The target is the phage virion morphogenesis protein of Aurantimonas coralicida, or possibly one domain of it.

Target sequence: MPAEIEIDLRGLDKAMKRALKAGTDLRPAFRKLRTPLRKDQKDHMRAQSGPGGKWPGLSTATVEKRLKMGGRRGALTKKGKRRKSSKRKLNFMLSSSFLKGIKTRIFPTLIGIRAIGDVAALHQGGGKVGGGVTVPQREFLWISDPLFARALRTFAKHLASAFEGKRL

Starting minibinder sequence: RRRYATVFLPLNAEESLKIMKLFFRLRVSDAKASAKSEDDEKERELAIEYLEEYLEKQKEVEKEELKEIEEFLKDDDDDDDDDDD

Predicted structure:
Amino acid sequence: MPAEIEIDLRGLDKAMKRALKAGTDLRPAFRKLRTPLRKDQKDHMRAQSGPGGKWPGLSTATVEKRLKMGGRRGALTKKGKRRKSSKRKLNFMLSSSFLKGIKTRIFPTLIGIRAIGDVAALHQGGGKVGGGVTVPQREFLWISDPLFARALRTFAKHLASAFEGKRL
Amino acid sequence: RRRYATVFLPLNAEESLKIMKLFFRLRVSDAKASAKSEDDEKERELAIEYLEEYLEKQKEVEKEELKEIEEFLKDDDDDDDDDDD
């Protein structure tokens, strides 16, 4: 007698229930993405680039002011000599305290990234400040194409693992 | 009080729905292509029922999530620092 293939609807029902729960709760997948996501933001800041390319540079007035300043952000020593590393101090948002202020929060269907502070908000969106000065947009919170592709693979694996009854 | 920039990763509710719809459609399509029996039709019907339940449950999850997102964003509205003045 030929072998009869019988569909196990009870097993399929359980597998689909697991997939349903996993699809309405993506937090395990987002937890796996948290570290790559933070690295992606740091890479944007190191590259000084937004989704459309390199950020606008400092205004001429700002560069001239910083070239004359002392201290951490200034280009001059206390004796008024030009620091060898003054070019690095003209870069935006590279301080370790700013990077530590980038927080993530995981929700069932999305992950949020925020950077705390008026300076972060101003650069992310651009805008006007006192005296009619316009600060150009320097978008630092954004998702690279490679990270987005990784997220989709991670999400698909999360669903497939749940369906197969594997640990998430 | 503080102000901040916020961005959300694009795997939001809409992207979840697209992937879940594809996932269930692939299962339904596979069953239909592999065999033409009463048991395969029952498998297809079960997959359709779970897709419908997913869509309903996703709306509930998005509602509750929106409340949590609003709480997450609320500190920005109430926490002004006037040092710039």

All structures and outcomes here are computed predictions, and no affinity has been measured.

What happens when the binder has asparagine in place of Arg3 and tyrosine in place of Lys42?

Prediction: Computed binding is unchanged from the starting design, which remains the current lead. Arg3, in a loop, forms a salt bridge with the target's Asp118 and a backbone hydrogen bond with Gly117. Asparagine gives up both but hydrogen-bonds to Asp118 through its backbone. In the second helix, tyrosine rests against the target's Leu9 just as lysine does. The salt bridge appears dispensable, at least in this combination.

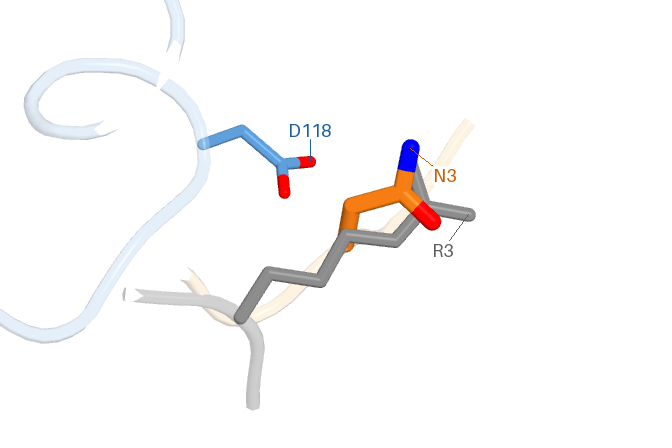
Asparagine in place of Arg3 near the target's Asp118, with the old side chain gray, the new one orange and target residues blue. Throughout, dashed lines are the polar contacts of just the one model drawn; the text goes by what most predictions agree on, which may be fewer bonds.

How does a mutant with tryptophan in place of Thr6 and glutamate in place of Phe72 fare?

Prediction: The pair is predicted to destabilize the complex severely, leaving no reliable binding arrangement. Thr6, on the binder's strand, touches the target's Arg114. Phe72, on the second helix, lies against Arg105, Phe107 and Arg114. Glutamate complements arginine's charge but offers no flat face for packing, while tryptophan may crowd the strand. Either swap could be responsible.

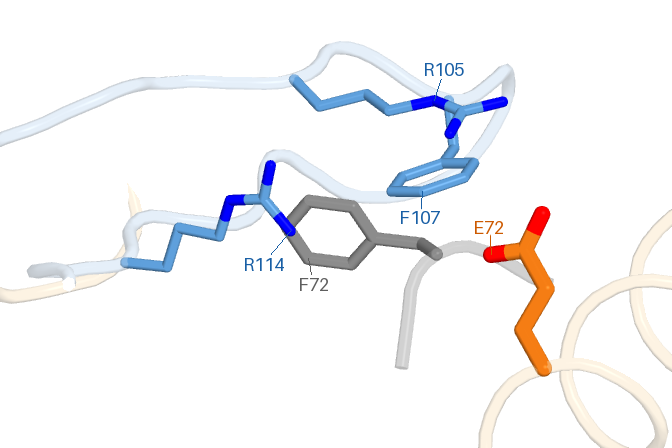
Glutamate in place of Phe72, overlaid on the earlier design's pose, with the target's Arg105, Phe107 and Arg114.

What does serine in place of Lys57 do?

Prediction: Predicted binding is reduced, and the mutant's position on the target becomes uncertain. Lys57, in the second helix, only grazes the target's Thr24, so its contacts do not explain the loss. Serine favors helices less than lysine does, which might contribute.

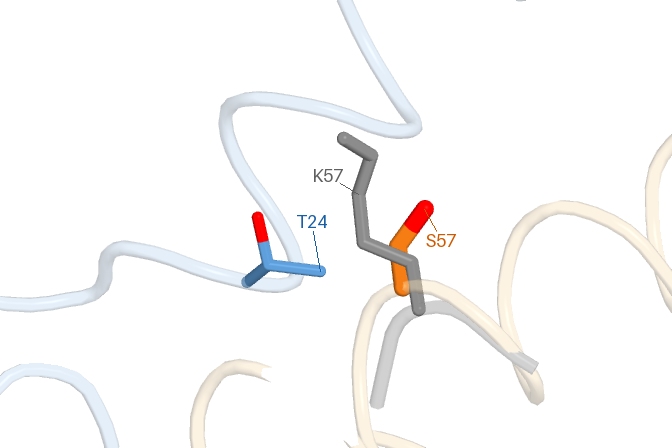
Serine in place of Lys57, beside the target's Thr24.

What about phenylalanine in place of Tyr54?

Prediction: The mutant performs about as well as the current lead in silico and is not kept. Both rings sit on the second helix and cover the target's Leu20, Gly23 and Thr24. The ring apparently does the work on this helical surface, with little help from the hydroxyl.

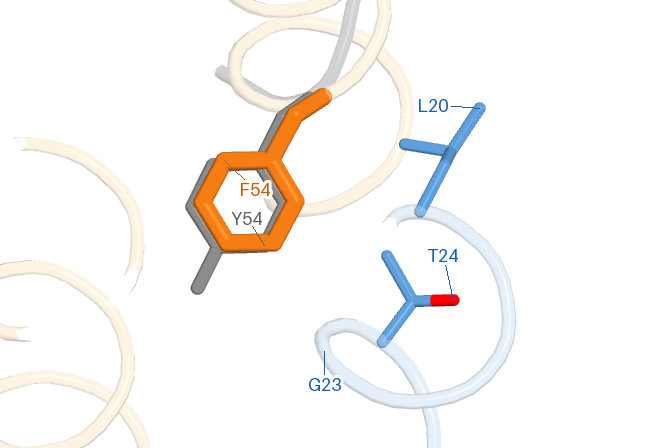
Phenylalanine in place of Tyr54, with the target's Leu20, Gly23 and Thr24.

How does the complex respond to valine in place of Tyr4?

Prediction: Modelled binding holds steady, and the current lead stands. Tyr4, on the strand, lies across the target's Arg114 and Ile116, whereas valine reaches only Ile116. Farther along, the binder's Val7 and Leu9 lose packing with the target's Ile113 and Ile111, respectively. Valine is well suited to strands, which may offset its smaller surface.

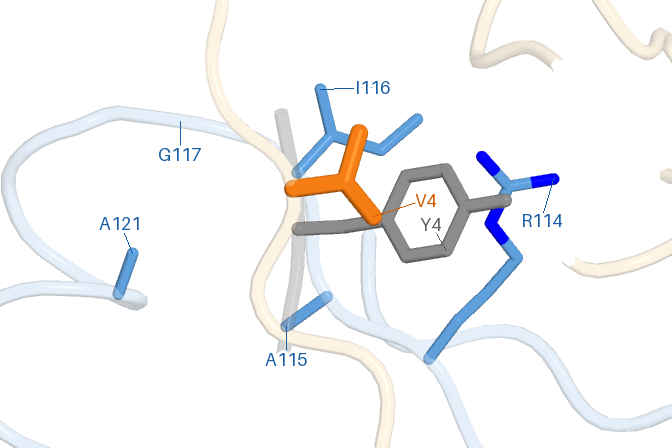
Valine in place of Tyr4, near the target's Arg114, Ile116 and Gly117.

What follows from threonine in place of Glu68?

Prediction: This swap is expected to hurt badly, and no dependable model of the complex emerges. Glu68, in the second helix, leans on the target's Phe107. Threonine is shorter and branches close to the backbone, so it may both fall short of that ring and strain the helix.

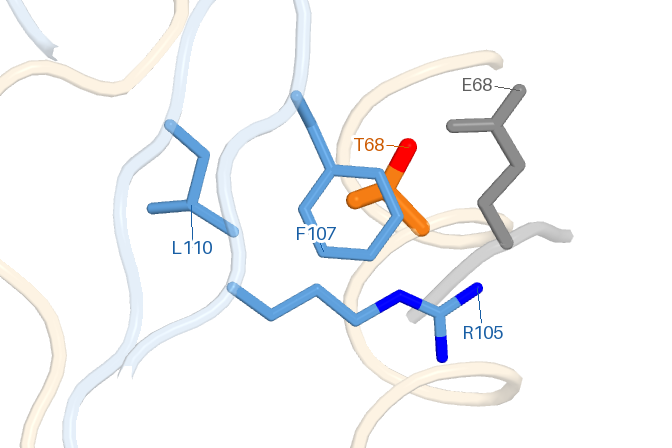
Threonine in place of Glu68, with the target's Arg105, Phe107 and Leu110.

And aspartate in place of Glu65?

Prediction: Predicted binding is sharply reduced, with no trustworthy placement of the binder. From the second helix, Glu65 nestles against the target's Pro108 and Thr109 and hydrogen-bonds to both the backbone and side chain of Thr109. Aspartate has the same charge but is one carbon shorter, suggesting that reaching this loop takes glutamate's full length.

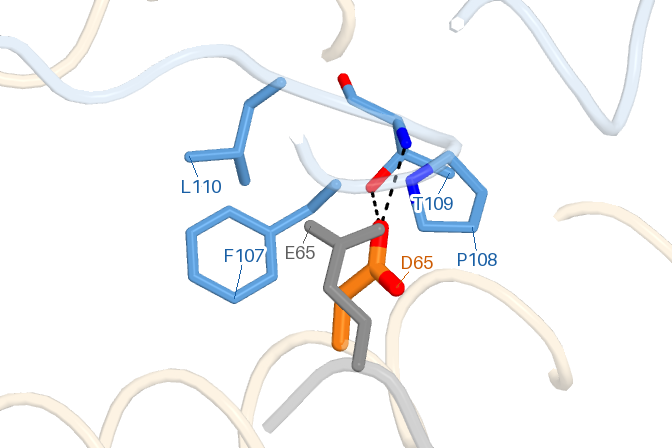
Aspartate in place of Glu65, near the target's Phe107, Pro108 and Thr109.

What comes of methionine in place of Ile19 together with aspartate in place of Phe72?

Prediction: The mutant underperforms by a wide margin in silico and finds no convincing fit. Ile19, in the first helix, contacts the target's Phe155, and methionine retains its hydrophobic character. Aspartate removes the ring that meets the target's Arg105, Phe107 and Arg114. The echo of the glutamate mutant casts suspicion on position 72, although neither acid is tested alone.

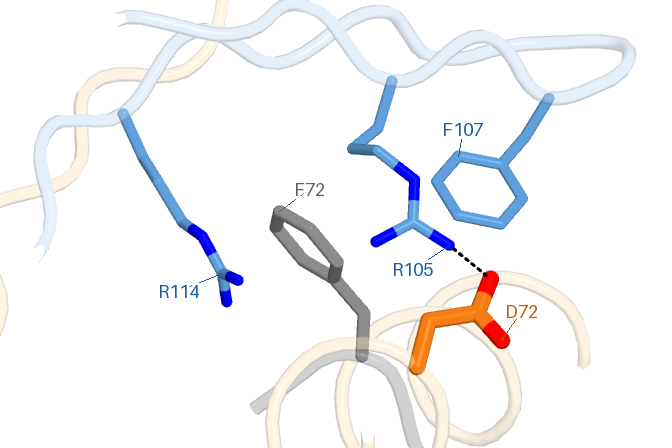
Aspartate in place of Phe72, with the target's Arg105, Phe107 and Arg114.

How does the binder do with valine in place of Leu9 and lysine in place of Arg27?

Prediction: Computed binding is essentially unchanged, so neither swap is carried forward. On the strand, valine preserves the backbone hydrogen bond to the target's Ile111 and the packing with Ile111 and Ile143, while trading Phe30 for Ile113. In the first helix, lysine touches the target's Met16, whereas arginine touches Phe163. The binder's Glu15 also picks up the target's Phe148 and Leu152. These gains and losses seem to balance.

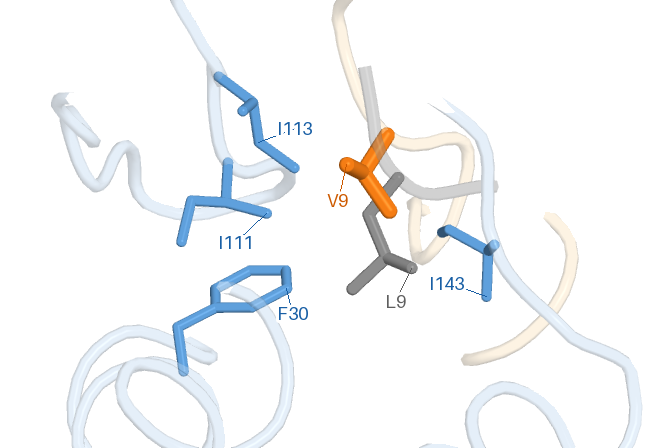
Valine in place of Leu9, among the target's Phe30, Ile111, Ile113 and Ile143.

What is the effect of glutamine in place of Asn12?

Prediction: The swap is expected neither to help nor to hurt, and it is set aside. Asn12, in the loop after the strand, sits against the target's Leu110, while the longer glutamine merely brushes Thr109 and Leu110. Close packing here seems to contribute little.

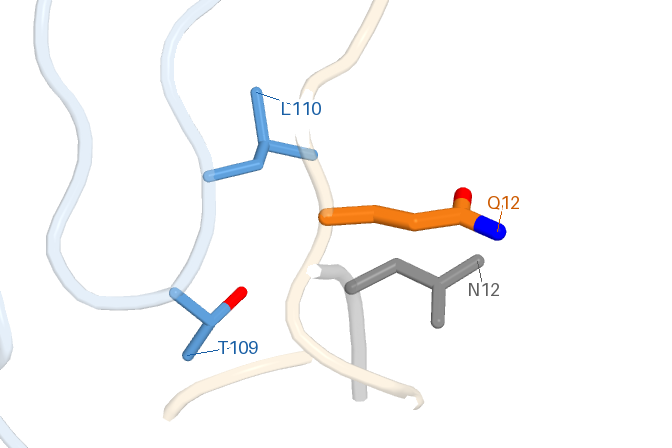
Glutamine in place of Asn12, beside the target's Thr109 and Leu110.

What if the binder carries valine in place of Ala5 and lysine in place of Tyr54?

Prediction: Together they are predicted to diminish binding greatly, and the complex cannot be modelled with confidence. Ala5 pairs its backbone with the target's Ala115 and tucks against Gln124, where valine may lack room. Lysine replaces the ring over the target's Leu20, Gly23 and Thr24 with a flexible, charged chain. The two effects cannot be separated.

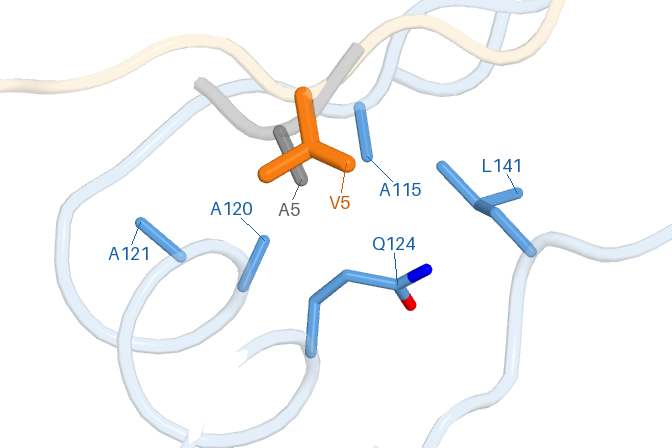
Valine in place of Ala5, surrounded by the target's Ala115, Ala120, Ala121 and Gln124.

Where do glycine in place of Tyr4 and lysine in place of Tyr50 leave the design?

Prediction: Modelled binding is much reduced, and no credible bound arrangement remains. Tyr50, in the second helix, hydrogen-bonds to the target's Asp13 and covers Met16, Lys17 and Leu20. Lysine lacks that ring and brings positive charge near Lys17. Position 4 tolerates valine, but glycine offers the target's Ile116 no side chain and may loosen the strand, so both swaps are suspects.

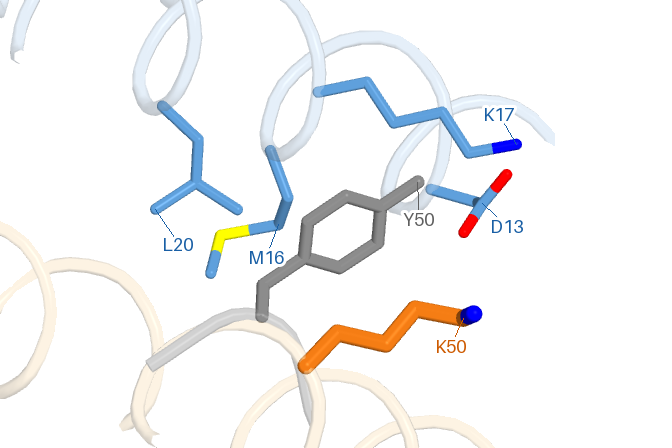
Lysine in place of Tyr50, with the target's Asp13, Met16, Lys17 and Leu20.

What happens with leucine in place of Ile19?

Prediction: There is no appreciable change in predicted binding, and the starting design is still the current lead. Isoleucine presses on the target's Phe155, while leucine only skims Phe155 and Leu159. The exact shape of this hydrophobic side chain appears to have some latitude.

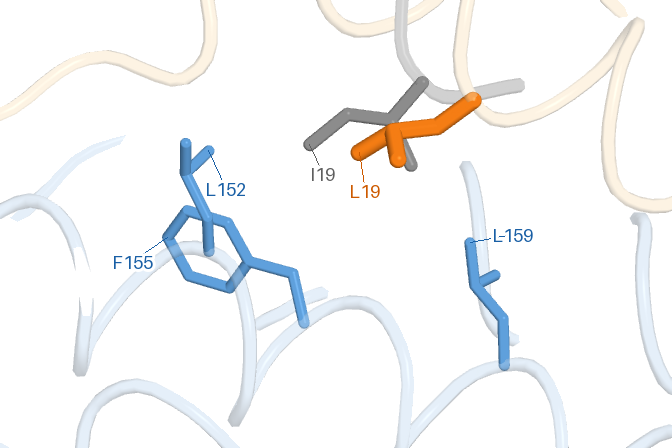
Leucine in place of Ile19, near the target's Leu152, Phe155 and Leu159.

How does tryptophan in place of Phe72 compare?

Prediction: Predicted binding is improved, and this mutant becomes the current lead. Tryptophan keeps the contacts with the target's Arg105, Phe107 and Arg114, including a hydrogen bond from its backbone to Arg114, and extends to Gly112. Because glycine has no side chain, it plausibly leaves a hollow that the larger ring fills. The binder's Asp78 also gains a salt bridge with the target's Arg114 and touches Ile116.

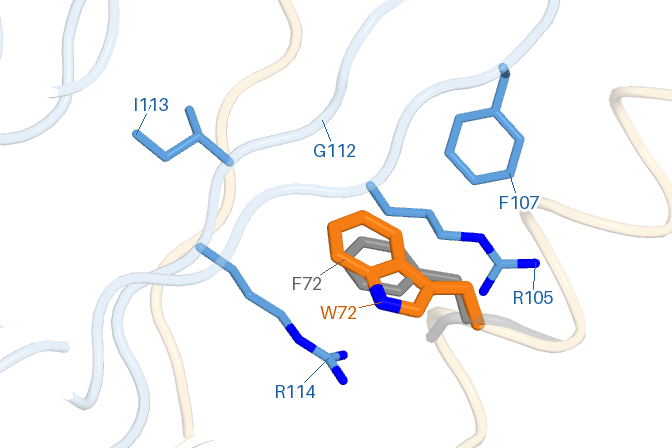
Tryptophan in place of Phe72, with the target's Arg105, Phe107, Gly112 and Arg114.

What do glutamate in place of Arg27 and glutamate in place of Asp78 bring?

Prediction: The pair ties with the current lead in silico and is not adopted. In the current lead, Arg27 scarcely reaches the target's Leu12, and glutamate there makes no lasting contact. In the binder's acidic tail, Glu78 gives up the salt bridge to the target's Arg114 and only brushes Lys103 and Ile116. This suggests that the benefit of Trp72 depends little on that bridge.

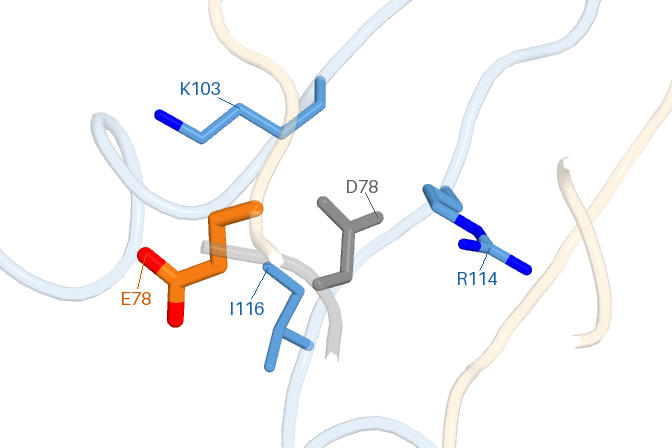
Glutamate in place of Asp78, near the target's Lys103, Arg114 and Ile116.

What results from phenylalanine in place of both Tyr50 and Trp72?

Prediction: The mutant is predicted to destabilize the complex substantially, so the current lead stays. Without a hydroxyl, Phe50 loses the hydrogen bonds to the target's Asp13 and retains only the contact with Met16. Phe72 no longer reaches the target's Gly112. Undoing the tryptophan gain probably explains part of the drop, and its size suggests that Tyr50's hydroxyl matters too.

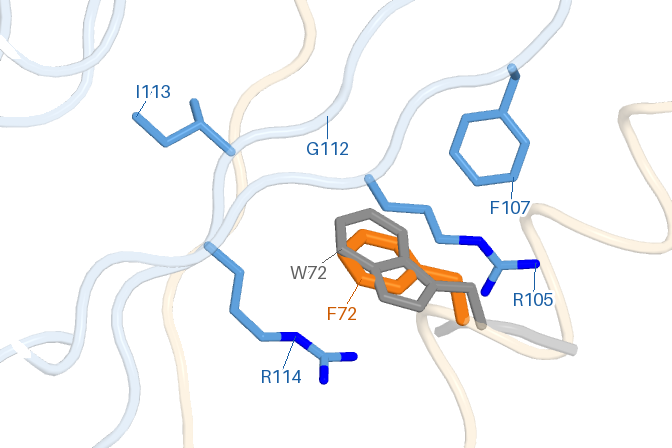
Phenylalanine in place of Trp72, with the target's Arg105, Phe107, Gly112 and Arg114.

What about alanine in place of Val7 with phenylalanine in place of Lys32?

Prediction: These swaps are predicted to boost binding greatly, and both enter the current lead. On the strand, alanine keeps the backbone hydrogen bond to the target's Ile113 and the contact with Leu141, but stops packing against Ile113. In the first helix, Lys32 has no consistent partner, while phenylalanine lightly touches the target's Ile5 and Leu9. Elsewhere, the binder's Asn12 gains a hydrogen bond to the target's Thr109 and the binder's Leu9 reaches Ala151, although its Ile19 and Leu46 shed contacts. A smaller residue may let the strand settle differently, but these modest shifts do not fully explain the gain, and neither swap can be credited alone.

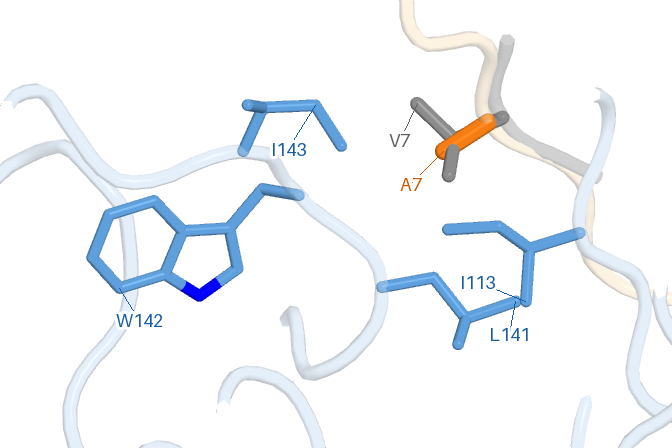
Alanine in place of Val7, with the target's Ile113, Leu141, Trp142 and Ile143.

Which design is best overall?

The mutant combining Ala7, Phe32 and Trp72 far outperforms the starting design in silico, and its interface is modelled with confidence.

Its sequence: RRRYATAFLPLNAEESLKIMKLFFRLRVSDAFASAKSEDDEKERELAIEYLEEYLEKQKEVEKEELKEIEEWLKDDDDDDDDDDD

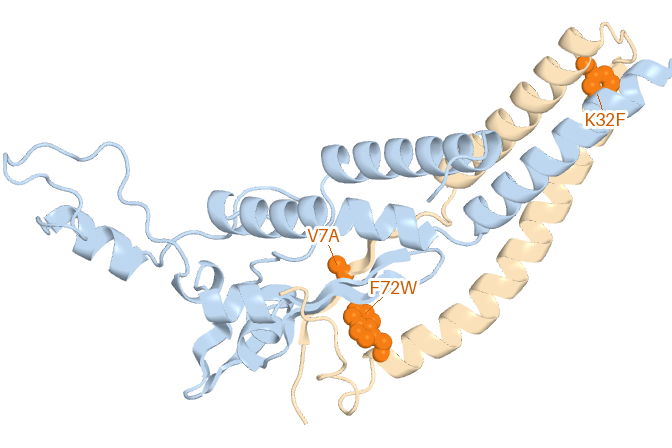
The whole final complex, with the target pale blue, the binder pale orange and side chains that differ from the start as orange spheres.

What does this target want from a binder?

The predictions favor a strand whose backbone pairs with the target's Ile111, Ile113 and Ala115, with small side chains at binder positions 5 and 7 and hydrophobic ones at 4 and 9. Ala7 is supported only in company with Phe32. On the first helix, hydrophobic Ile19, Met20 and Phe23 cover the target's patch around Phe155, Leu159 and Phe163.

On the second helix, the models prefer tryptophan at 72 over the target's Gly112, glutamate at 65 to reach Thr109, and glutamate at 68 against Phe107. They also favor tyrosine at 50 to hydrogen-bond with the target's Asp13, and accept either tyrosine or phenylalanine at 54.

The clearest things to avoid are the shorter Ser57, Asp65 and Thr68, each predicted to hurt on its own. Acids at 72, lysine at 50 or 54, phenylalanine at 50, glycine at 4 and added bulk at 5 or 6 are suspect, though tested only in pairs. Overall, the predictions favor well-fitted rings and hydrogen bonds with the right reach, and place little weight on the salt bridges from binder positions 3 and 78.